A surface crowded with carboxylates is hard to bind, because each acidic group that a binder covers must be compensated for the water it loses. The site considered here, on a tail fiber assembly protein from Citrobacter, posed that problem: an acidic loop and its flanking helices lay beside a more nonpolar patch. The binder was an antibody Fv. All structures and binding outcomes described here were predicted computationally, not measured.

Target sequence: YKALFDAQGKGKIIKPDDNGYPVASEPVIDYVATAEAERTRRMSALTLRINRLVEAQDDGDITDSELAELAVLRECRTKLRRMDLSNAPDIDWPEVPGDVA

Starting Fv: VH: QVQLQQSGAEVMKPGASVKISCKGTGYTSTKLSAEWVKQRPGHGLERIGEISPRRGKTNYNEKFRGKATFTADKSSKTAYMQLSSLTSEDSAVYYCARRDYWDDYEMYWGQGTSVTVSS VL: DVLMTQTPLSLPVSLGDQASISCRSSQSLLSWASSLLFEWYLQKPGQSPKLLIYKASNRASGVPDRFSGSGSGTDFTLKISRVEAEDLGVYYCFQLLFEIATFGGGTKLEIK

Co-folded model of the target and the binder:
């Protein structure tokens, strides 16, 4: 039971073997679903940045550099939305300057 | 008619500071950033940076950080650029510009201000 | 650092000729979006610069249709189908890459 408990702490799934004994096994990874979740995370982060820049634009507080950033972020979000994720996990995510923070 | 009127030519000594003004007329928008551009004789155009119209948010080209300082006066629709610790390399024509994103994607330029730093 | 290299530096022409000016960026951190940030300017003698082309291919207001821009990635071209006397001056490419805004070195269009 110690070994099974330790395996569960490492994200393994406990399933019965052919004889009904509990054993640790690797989870089945749905790479497409994982890629779709990652796309959603990236798009949400872009939308947050886009909304802040749009607010600055509406308030007359935006610089030309920020307008250029807004244009790039909108294009990136469009590319993310249209990506074919069927080749997951081998996905070439678009680069975004100042991203990853 | 949108016009950007810059202050007149300046003859300065090395080590001095100079402040160039750029007054906008013919528009009431508070949404146009002011951009600043340097042109030395025999050289091309160099963008110095920009200042946003309402909060005065600045963005400087790294080459000019510490050399140029932007300010603005919203009530008079005037943007300012101060150049400090002048050297002969600062001798140039300096332009202000404002980009209009709202109507026809236009770019308005001042007439330029000549700064001459003489020894 | 991003360098914008224009060729040729000087372009002598006869009136009515076609002219072609190239601009190359030393790098494109956002090659898929580079055209969104690319412009062409003309500075006539004794005048301030004037915007000709924005977003690589769109003519600014009042710019004749003999001017056309094209390109993407690191390579951009401005063409003038029939040069007129009012077209003479120095042409600059310009790219705004987020925090970096850079003009090219200029191309002087002049009479042969």
């Amino acid at each position: 039971y110690k070994a099974l408990f330790d395996a569960q702490g490492k994200g393994k799934i406990i399933k019965p073997d052919d004889n009904g004994y509990p054993v640790a096994s690797e989870p089945v990874i749905d790479y497409v679903a994982t890629a779709e979740a990652e796309r959603t995370r990236r798009m949400s982060a872009l939308t947050l940045r886009i909304n802040r820049l749009v607010e600055a634009q509406d308030d007359g507080d935006i610089t030309d550099s920020e307008l250029a950033e807004l244009a790039v972020l909108r294009e990136c979000r469009t590319k993310l939305r249209r990506m074919d994720l069927s080749n997951a996990p081998d996905i070439d995510w678009p680069e975004v300057p100042g991203d990853v923070a | 008619q949108v016009q950007l009127q810059q202050s007149g030519a300046e003859v300065m000594k090395p080590g001095a500071s100079v402040k160039i003004s750029c007054k906008g007329t013919g528009y009431t928008s508070t949404k146009l950033s002011a951009e600043w551009v340097k042109q030395r004789p025999g050289h091309g155009l160099e963008r110095i940076g920009e200042i946003s119209p309402r909060r005065g948010k600045t963005n400087y080209n790294e080459k000019f950080r510490g050399k140029a300082t932007f300010t603005a006066d919203k009530s008079s629709k005037t943007a300012y650029m101060q150049l400090s610790s002048l050297t002969s390399e600062d001798s140039a024509v300096y332009y202000c510009a404002r980009r209009d994103y709202w109507d026809d994607y236009e770019m308005y330029w001042g007439q330029g201000t000549s700064v001459t730093v003489s020894s | 650092d991003v360098l914008m290299t224009q060729t040729p530096l000087s372009l002598p022409v006869s009136l009515g000729d076609q002219a072609s000016i190239s601009c190359r960026s030393s790098q494109s951190l956002l090659s898929w979006a580079s055209s969104l940030l690319f412009e062409w300017y003309l500075q006539k003698p004794g005048q301030s610069p004037k915007l000709l082309i924005y977003k690589a291919s769109n003519r600014a207001s009042g710019v004749p249709d003999r001017f056309s821009g094209s390109g993407s990635g690191t390579d951009f071209t401005l063409k003038i189908s029939r040069v007129e006397a009012e077209d003479l001056g120095v042409y600059y490419c310009f790219q705004l890459l987020f925090e970096i805004a850079t003009f090219g070195g200029g191309t002087k269009l002049e009479i042969k």

Numbering is sequential along each chain, with no antibody scheme applied. H: and L: mark the binder's heavy and light chains, and unprefixed residues are the target's. Each trial was made on, and compared with, the best design so far, called the template.

## Trial 1: L:F98H

L:F98H was flagged as a possible no-op for predicted affinity. In CDR-L3, the phenylalanine had rested against E69 and P97. Histidine gave up P97 but hydrogen-bonded to E69, and its backbone bonded to S65. The polar contacts may simply have offset the lost packing. The starting design remained the template.

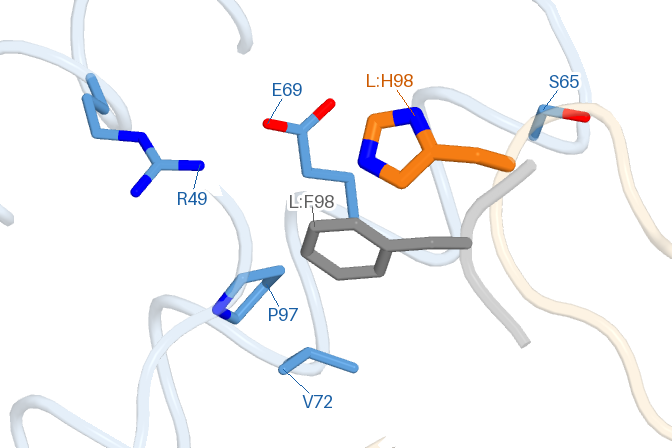
L:F98H near S65, E69 and P97, with the old side chain in gray, the new one in orange and target residues in blue. Each close-up shows one of several predicted models, with close polar atoms joined by dashes; the description keeps to bonds found in a majority of the models.

## Trial 2: L:L96R

The L:L96R variant was predicted to bind far more avidly than the template. This CDR-L3 leucine had touched only A68. Arginine kept that contact, formed a salt bridge with D64 and hydrogen-bonded to its backbone. Its aliphatic stem probably stood in for leucine while its charged tip compensated a carboxylate that sat close to the binder's own H:E35 and H:E50. The mutation was carried forward.

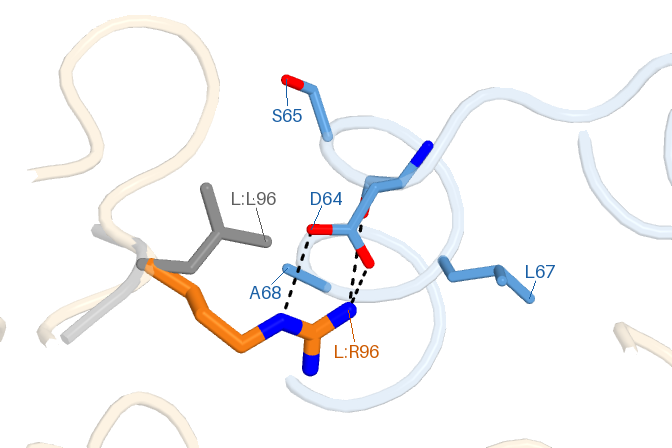
L:L96R with D64, S65, L67 and A68.

## Trial 3: H:L32F + H:S52A + H:R54N + H:N59S

One would expect H:L32F + H:S52A + H:R54N + H:N59S to bind more tightly than the template. In CDR-H1, H:F32 gained a backbone-to-backbone hydrogen bond with G60. In CDR-H2, H:A52 stayed against D61 without the serine's hydrogen bonds, H:N54 held D61 but released the D59 backbone, and H:S59 lost a marginal contact with T63 and S65. The contacts did not clearly explain the gain, and no mutation could be credited alone. All four entered the template.

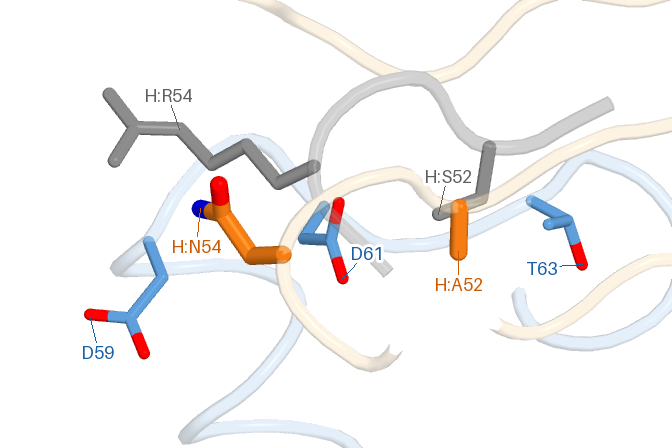
H:R54N + H:S52A beside D59, D61 and T63.

## Trial 4: L:W32E

L:W32E was flagged for a possible large loss of predicted affinity. The CDR-L1 tryptophan had spread across V72, E75, C76 and K79 on a helix and P94 and V96 in a loop. Glutamate offered only a salt bridge to K79. An ion pair apparently could not replace that broad burial, particularly when it brought more negative charge to an acidic target. The tryptophan stayed.

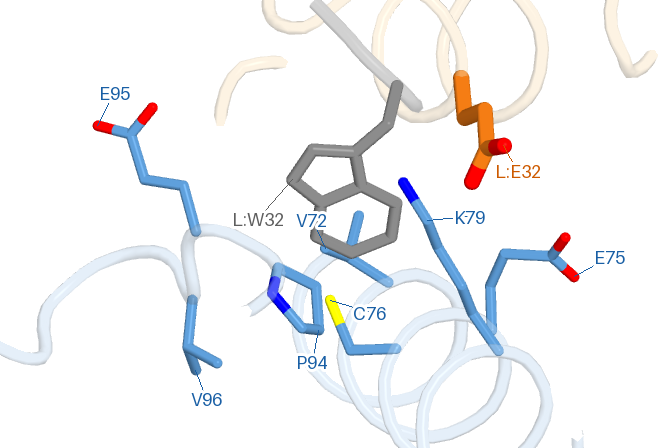
L:W32E facing V72, E75, C76, K79, P94 and V96.

## Trial 5: H:N54S + H:R55Y

As modelled, H:N54S + H:R55Y was likely to bind less avidly than the template. H:R55 had formed salt bridges with D61 and E66, whereas tyrosine merely leaned on D61. Serine shifted the contacts of H:54 from D61 to the backbone of D59 and G60. Loss of the charge pairing was a plausible cause, though it was not isolated. Neither mutation was kept.

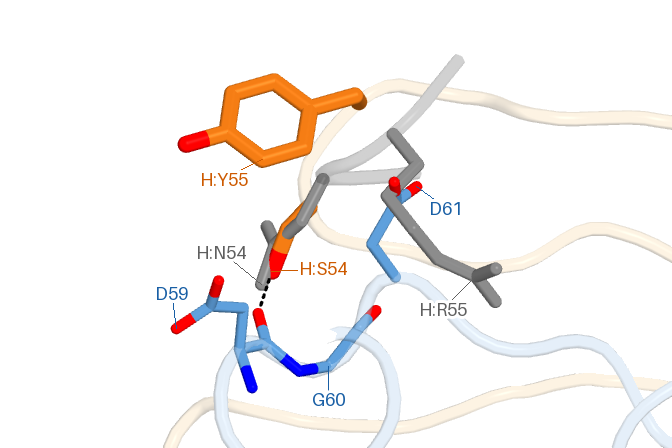
H:N54S + H:R55Y near D59, G60 and D61, with the old binder superposed on the new pose.

## Trial 6: H:E35D + H:N54H

H:E35D + H:N54H would be expected to bind about as tightly as the template. The shorter acid in CDR-H1 lost its packing on D64 and its hydrogen bond to that backbone, yet still placed a like charge nearby. Histidine only grazed D61, which the asparagine had held. These contacts seemed to contribute little on balance, and the template was unchanged.

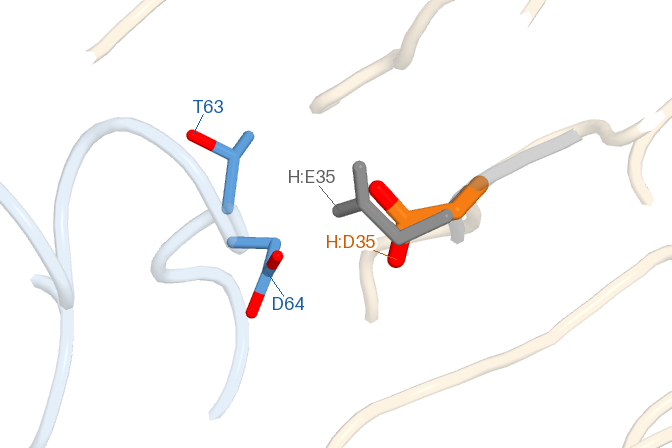
H:E35D next to T63 and D64.

## Trial 7: L:F98A

The prediction for L:F98A flagged a possible affinity loss. In this template the phenylalanine had no consistent contact with the target, and neither did alanine, so direct contacts did not explain the result. The phenylalanine was retained.

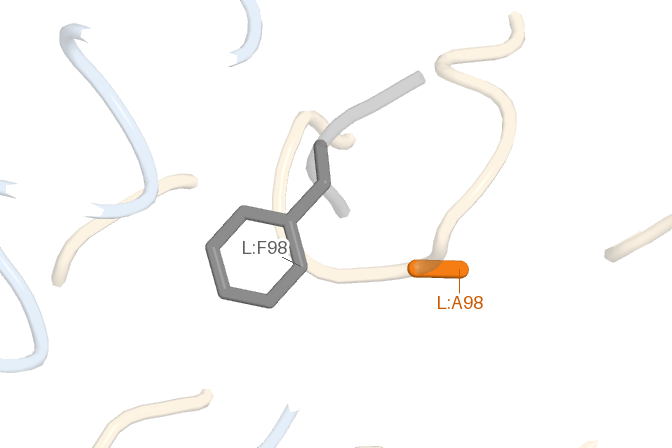
L:F98A, with the old binder superposed on the new pose and no target residue near enough to draw.

## Trial 8: H:R55G + L:R96F

The H:R55G + L:R96F variant was predicted to bind less avidly than the template. Glycine abandoned D61 and E66, while phenylalanine kept A68 but lost the bonds to D64. The pose shifted, and H:S33 lost its hydrogen bond to the I62 backbone. The arginines may have helped hold the Fv in register on the acidic stretch, although their shares could not be separated. Both stayed.

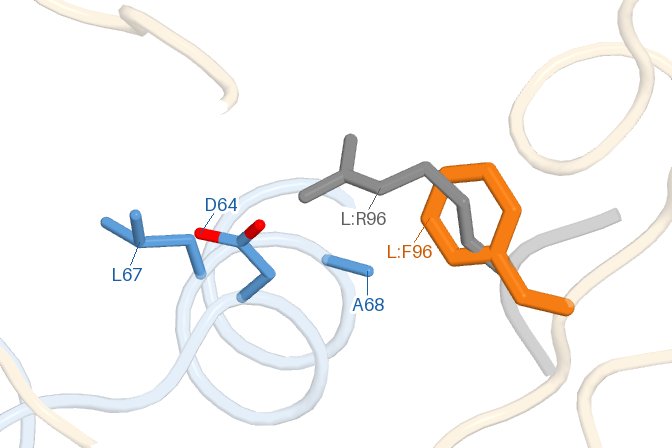
L:R96F with D64, L67 and A68.

## Trial 9: L:L37F

One would expect L:L37F to bind far more weakly than the template. The CDR-L1 leucine had sat against A68 and V72, a helical turn apart. The variant could not be placed reliably on the target, so its contacts were unknown. A rigid ring may have fitted poorly where a branched aliphatic chain had matched these small residues. The mutation was dropped.

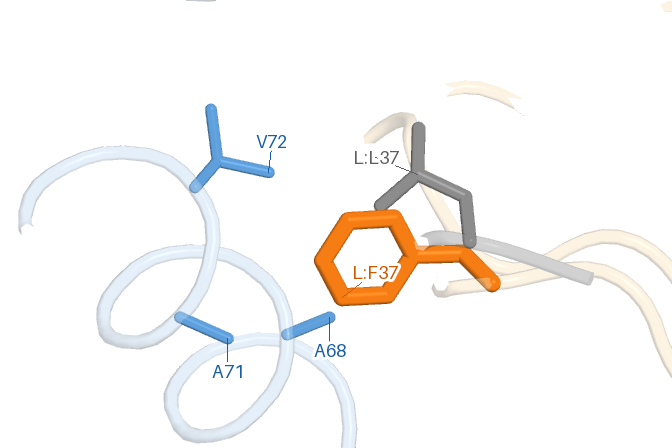
L:L37F beside A68, A71 and V72.

## Trial 10: H:T30K + H:Y101P

H:T30K + H:Y101P was flagged for a possible gain in predicted affinity. In CDR-H3, the tyrosine had covered G60, I62 and L67. Proline kept G60 and added a hydrogen bond from its backbone to Q57, while neighbouring H:W102 gained a bond to the Q57 backbone and packing against G60. H:30 stayed peripheral, skimming D59 instead of G60. Proline may have favored a useful loop shape, and lysine may have helped through its charge, but neither was tested alone. Both were carried forward.

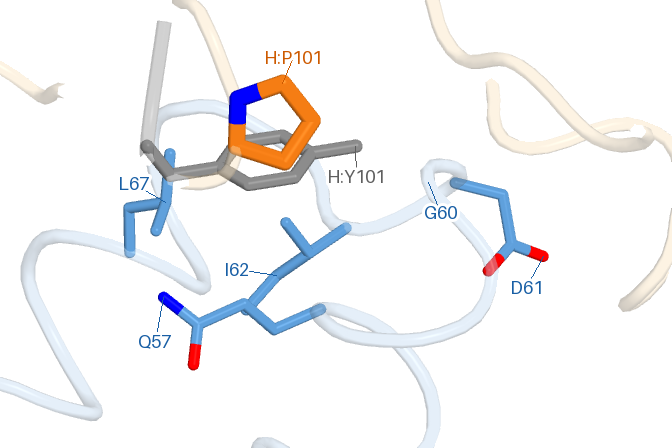
H:Y101P among Q57, G60, I62 and L67.

## Trial 11: L:F94R + L:E99S

As modelled, L:F94R + L:E99S was likely to bind about as well as the template. Both CDR-L3 residues had scarcely reached the target. Arginine now formed a salt bridge with D64, and the serine backbone bonded to the backbone of the target's D99. Losses elsewhere, including the hydrogen bond from H:E35 to D64, may have cancelled these gains. The pair was not adopted.

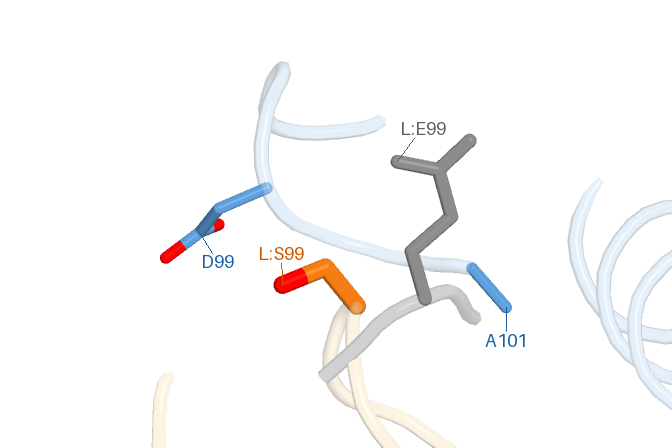
L:E99S near the target's D99 and A101.

## Trial 12: H:S29R + H:F32L + L:L30M + L:R96L

H:S29R + H:F32L + L:L30M + L:R96L would be expected to bind far more weakly than the template. L:L96 lay against D64, S65 and A68 without the arginine's salt bridge or hydrogen bond. H:R29 found no lasting partner, H:L32 gained a backbone bond with G60, and L:M30 preserved the packing on V72 and P97. Undoing trial 2 was the likeliest cause, although H:K31 also lost its salt bridge to D59. The template stood.

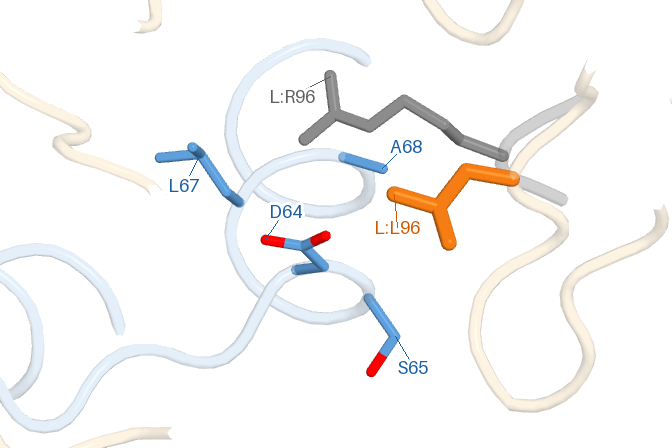
L:R96L against D64, S65, L67 and A68.

## Trial 13: H:K31Q + H:F32D + H:R55K + L:L37Y

The prediction for H:K31Q + H:F32D + H:R55K + L:L37Y flagged a possible large affinity loss. No dependable pose emerged. The set removed the charge paired with D59, put an acid near D61, shortened the residue bridging D61 and E66, and replaced the leucine on A68 and V72 with a ring. That last change resembled trial 9 and might have sufficed, but any could have contributed. None was kept.

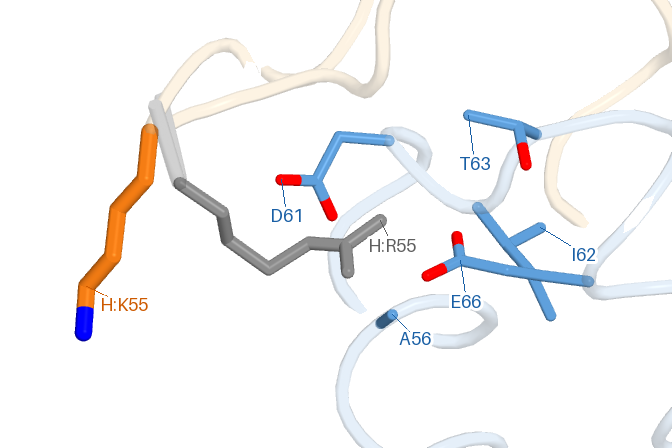
H:R55K near D61 and E66, with the variant superposed on the template's pose.

## Trial 14: L:E99S

L:E99S alone was predicted to bind about as well as the template. Glutamate had brushed S65, and serine brushed V100, without the backbone bond seen in trial 11. Removing a negative charge at the rim apparently mattered little, and the template was unchanged.

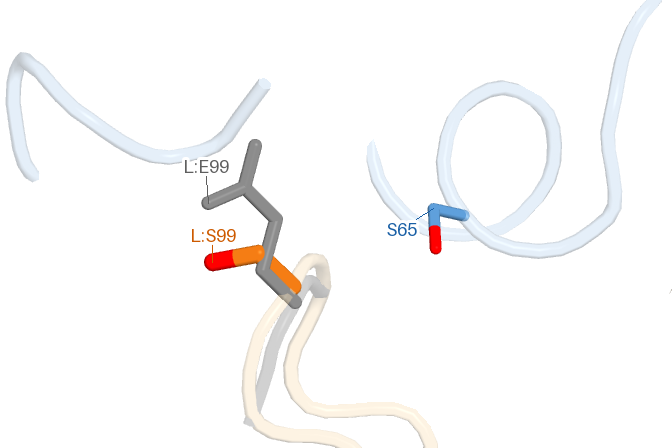
L:E99S beside S65.

## Trial 15: L:F94R

One would expect L:F94R alone to bind about as tightly as the template. A marginal contact with D64 again became a salt bridge, but H:E35 lost its bond to the D64 backbone and H:R99 its packing there. With L:R96 already paired to that carboxylate, another arginine was perhaps redundant. It was not adopted.

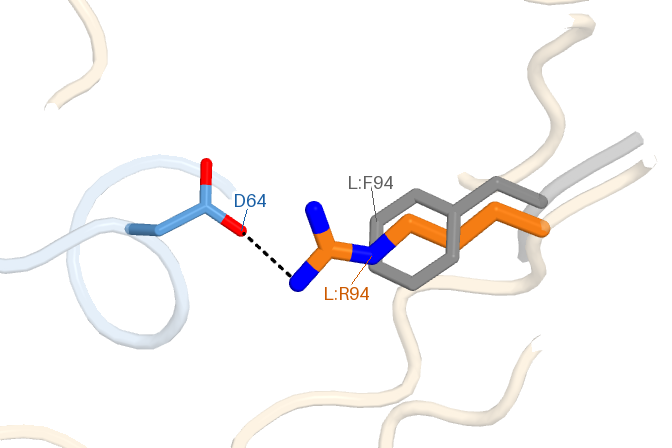
L:F94R beside D64.

## Trial 16: H:A52R

H:A52R was flagged for a possible large loss of predicted affinity. Alanine had lain just within reach of D61 and T63, and the arginine variant gave no trustworthy pose. Since serine and alanine had both been accommodated, lack of room probably outweighed any attraction to the acidic loop. The alanine stayed.

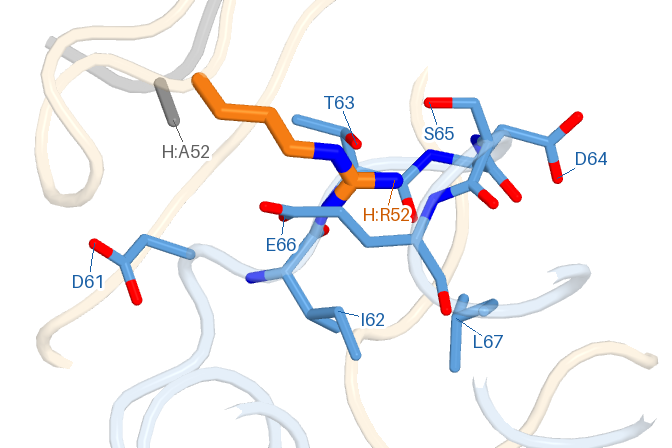
H:A52R along the stretch from D61 to L67, with the variant superposed on the template's pose.

## Trial 17: L:L37K

As modelled, L:L37K was likely to bind far less avidly than the template. Without the leucine against A68 and V72, the complex again had no well-defined arrangement. Burying a charge against nonpolar residues is costly, and together with the phenylalanine result this suggested a need for both leucine's shape and its hydrophobicity. The mutation was dropped.

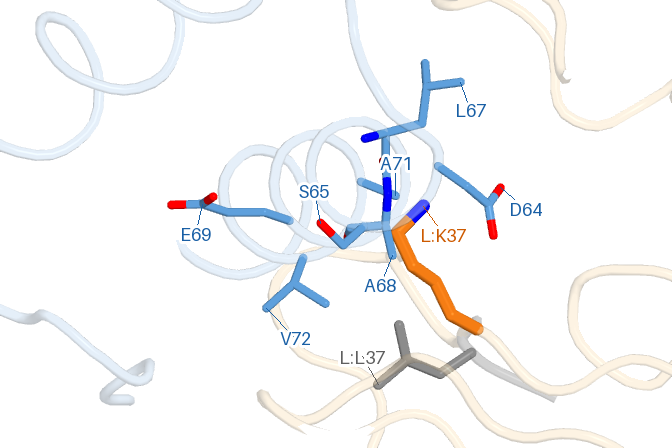
L:L37K near A68, A71 and V72, with the variant superposed on the template's pose.

## The resulting design

The best design was the one from trial 10, carrying H:T30K + H:L32F + H:S52A + H:R54N + H:N59S + H:Y101P + L:L96R. Its interface was modelled with confidence, and it was predicted to bind far better than the starting Fv.

Final Fv: VH: QVQLQQSGAEVMKPGASVKISCKGTGYTSKKFSAEWVKQRPGHGLERIGEIAPNRGKTSYNEKFRGKATFTADKSSKTAYMQLSSLTSEDSAVYYCARRDPWDDYEMYWGQGTSVTVSS VL: DVLMTQTPLSLPVSLGDQASISCRSSQSLLSWASSLLFEWYLQKPGQSPKLLIYKASNRASGVPDRFSGSGSGTDFTLKISRVEAEDLGVYYCFQRLFEIATFGGGTKLEIK

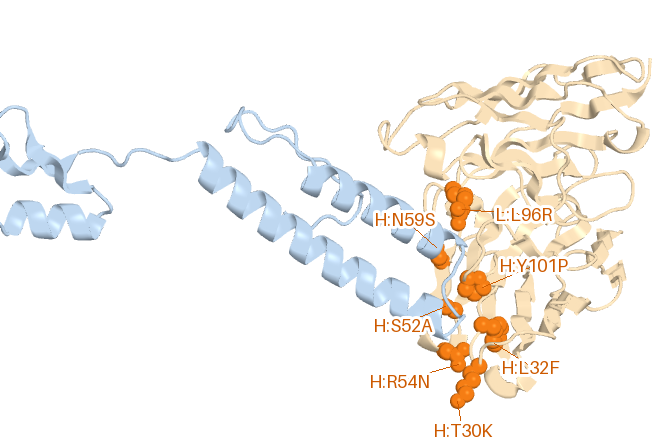
The final complex, with the target in pale blue, the binder in pale orange and side chains that differ from the start as orange spheres.

## What the predictions favored

Along the acidic stretch, the predictions favored well-placed cations. The clearest was L:R96 against D64, the only mutation shown to improve predicted binding by itself. H:R99 also paired with D64, H:R55 with D61 and E66, H:K57 with E66 and H:K31 with D59. H:S33, H:E50 and H:R98 supplied hydrogen bonds to the target's backbone, and H:P101 and H:W102 covered Q57 and G60.

On the nonpolar patch, they favored a broad aromatic at L:32 and leucine at L:37, supported by L:L30 and by a ring, phenylalanine or histidine, at L:98.

They argued against an acid at L:32, an aromatic or lysine at L:37, a bulky residue at H:52, and combinations that removed H:R55 or L:R96. Positive charge appeared to help where it had room and met a carboxylate still short of a partner.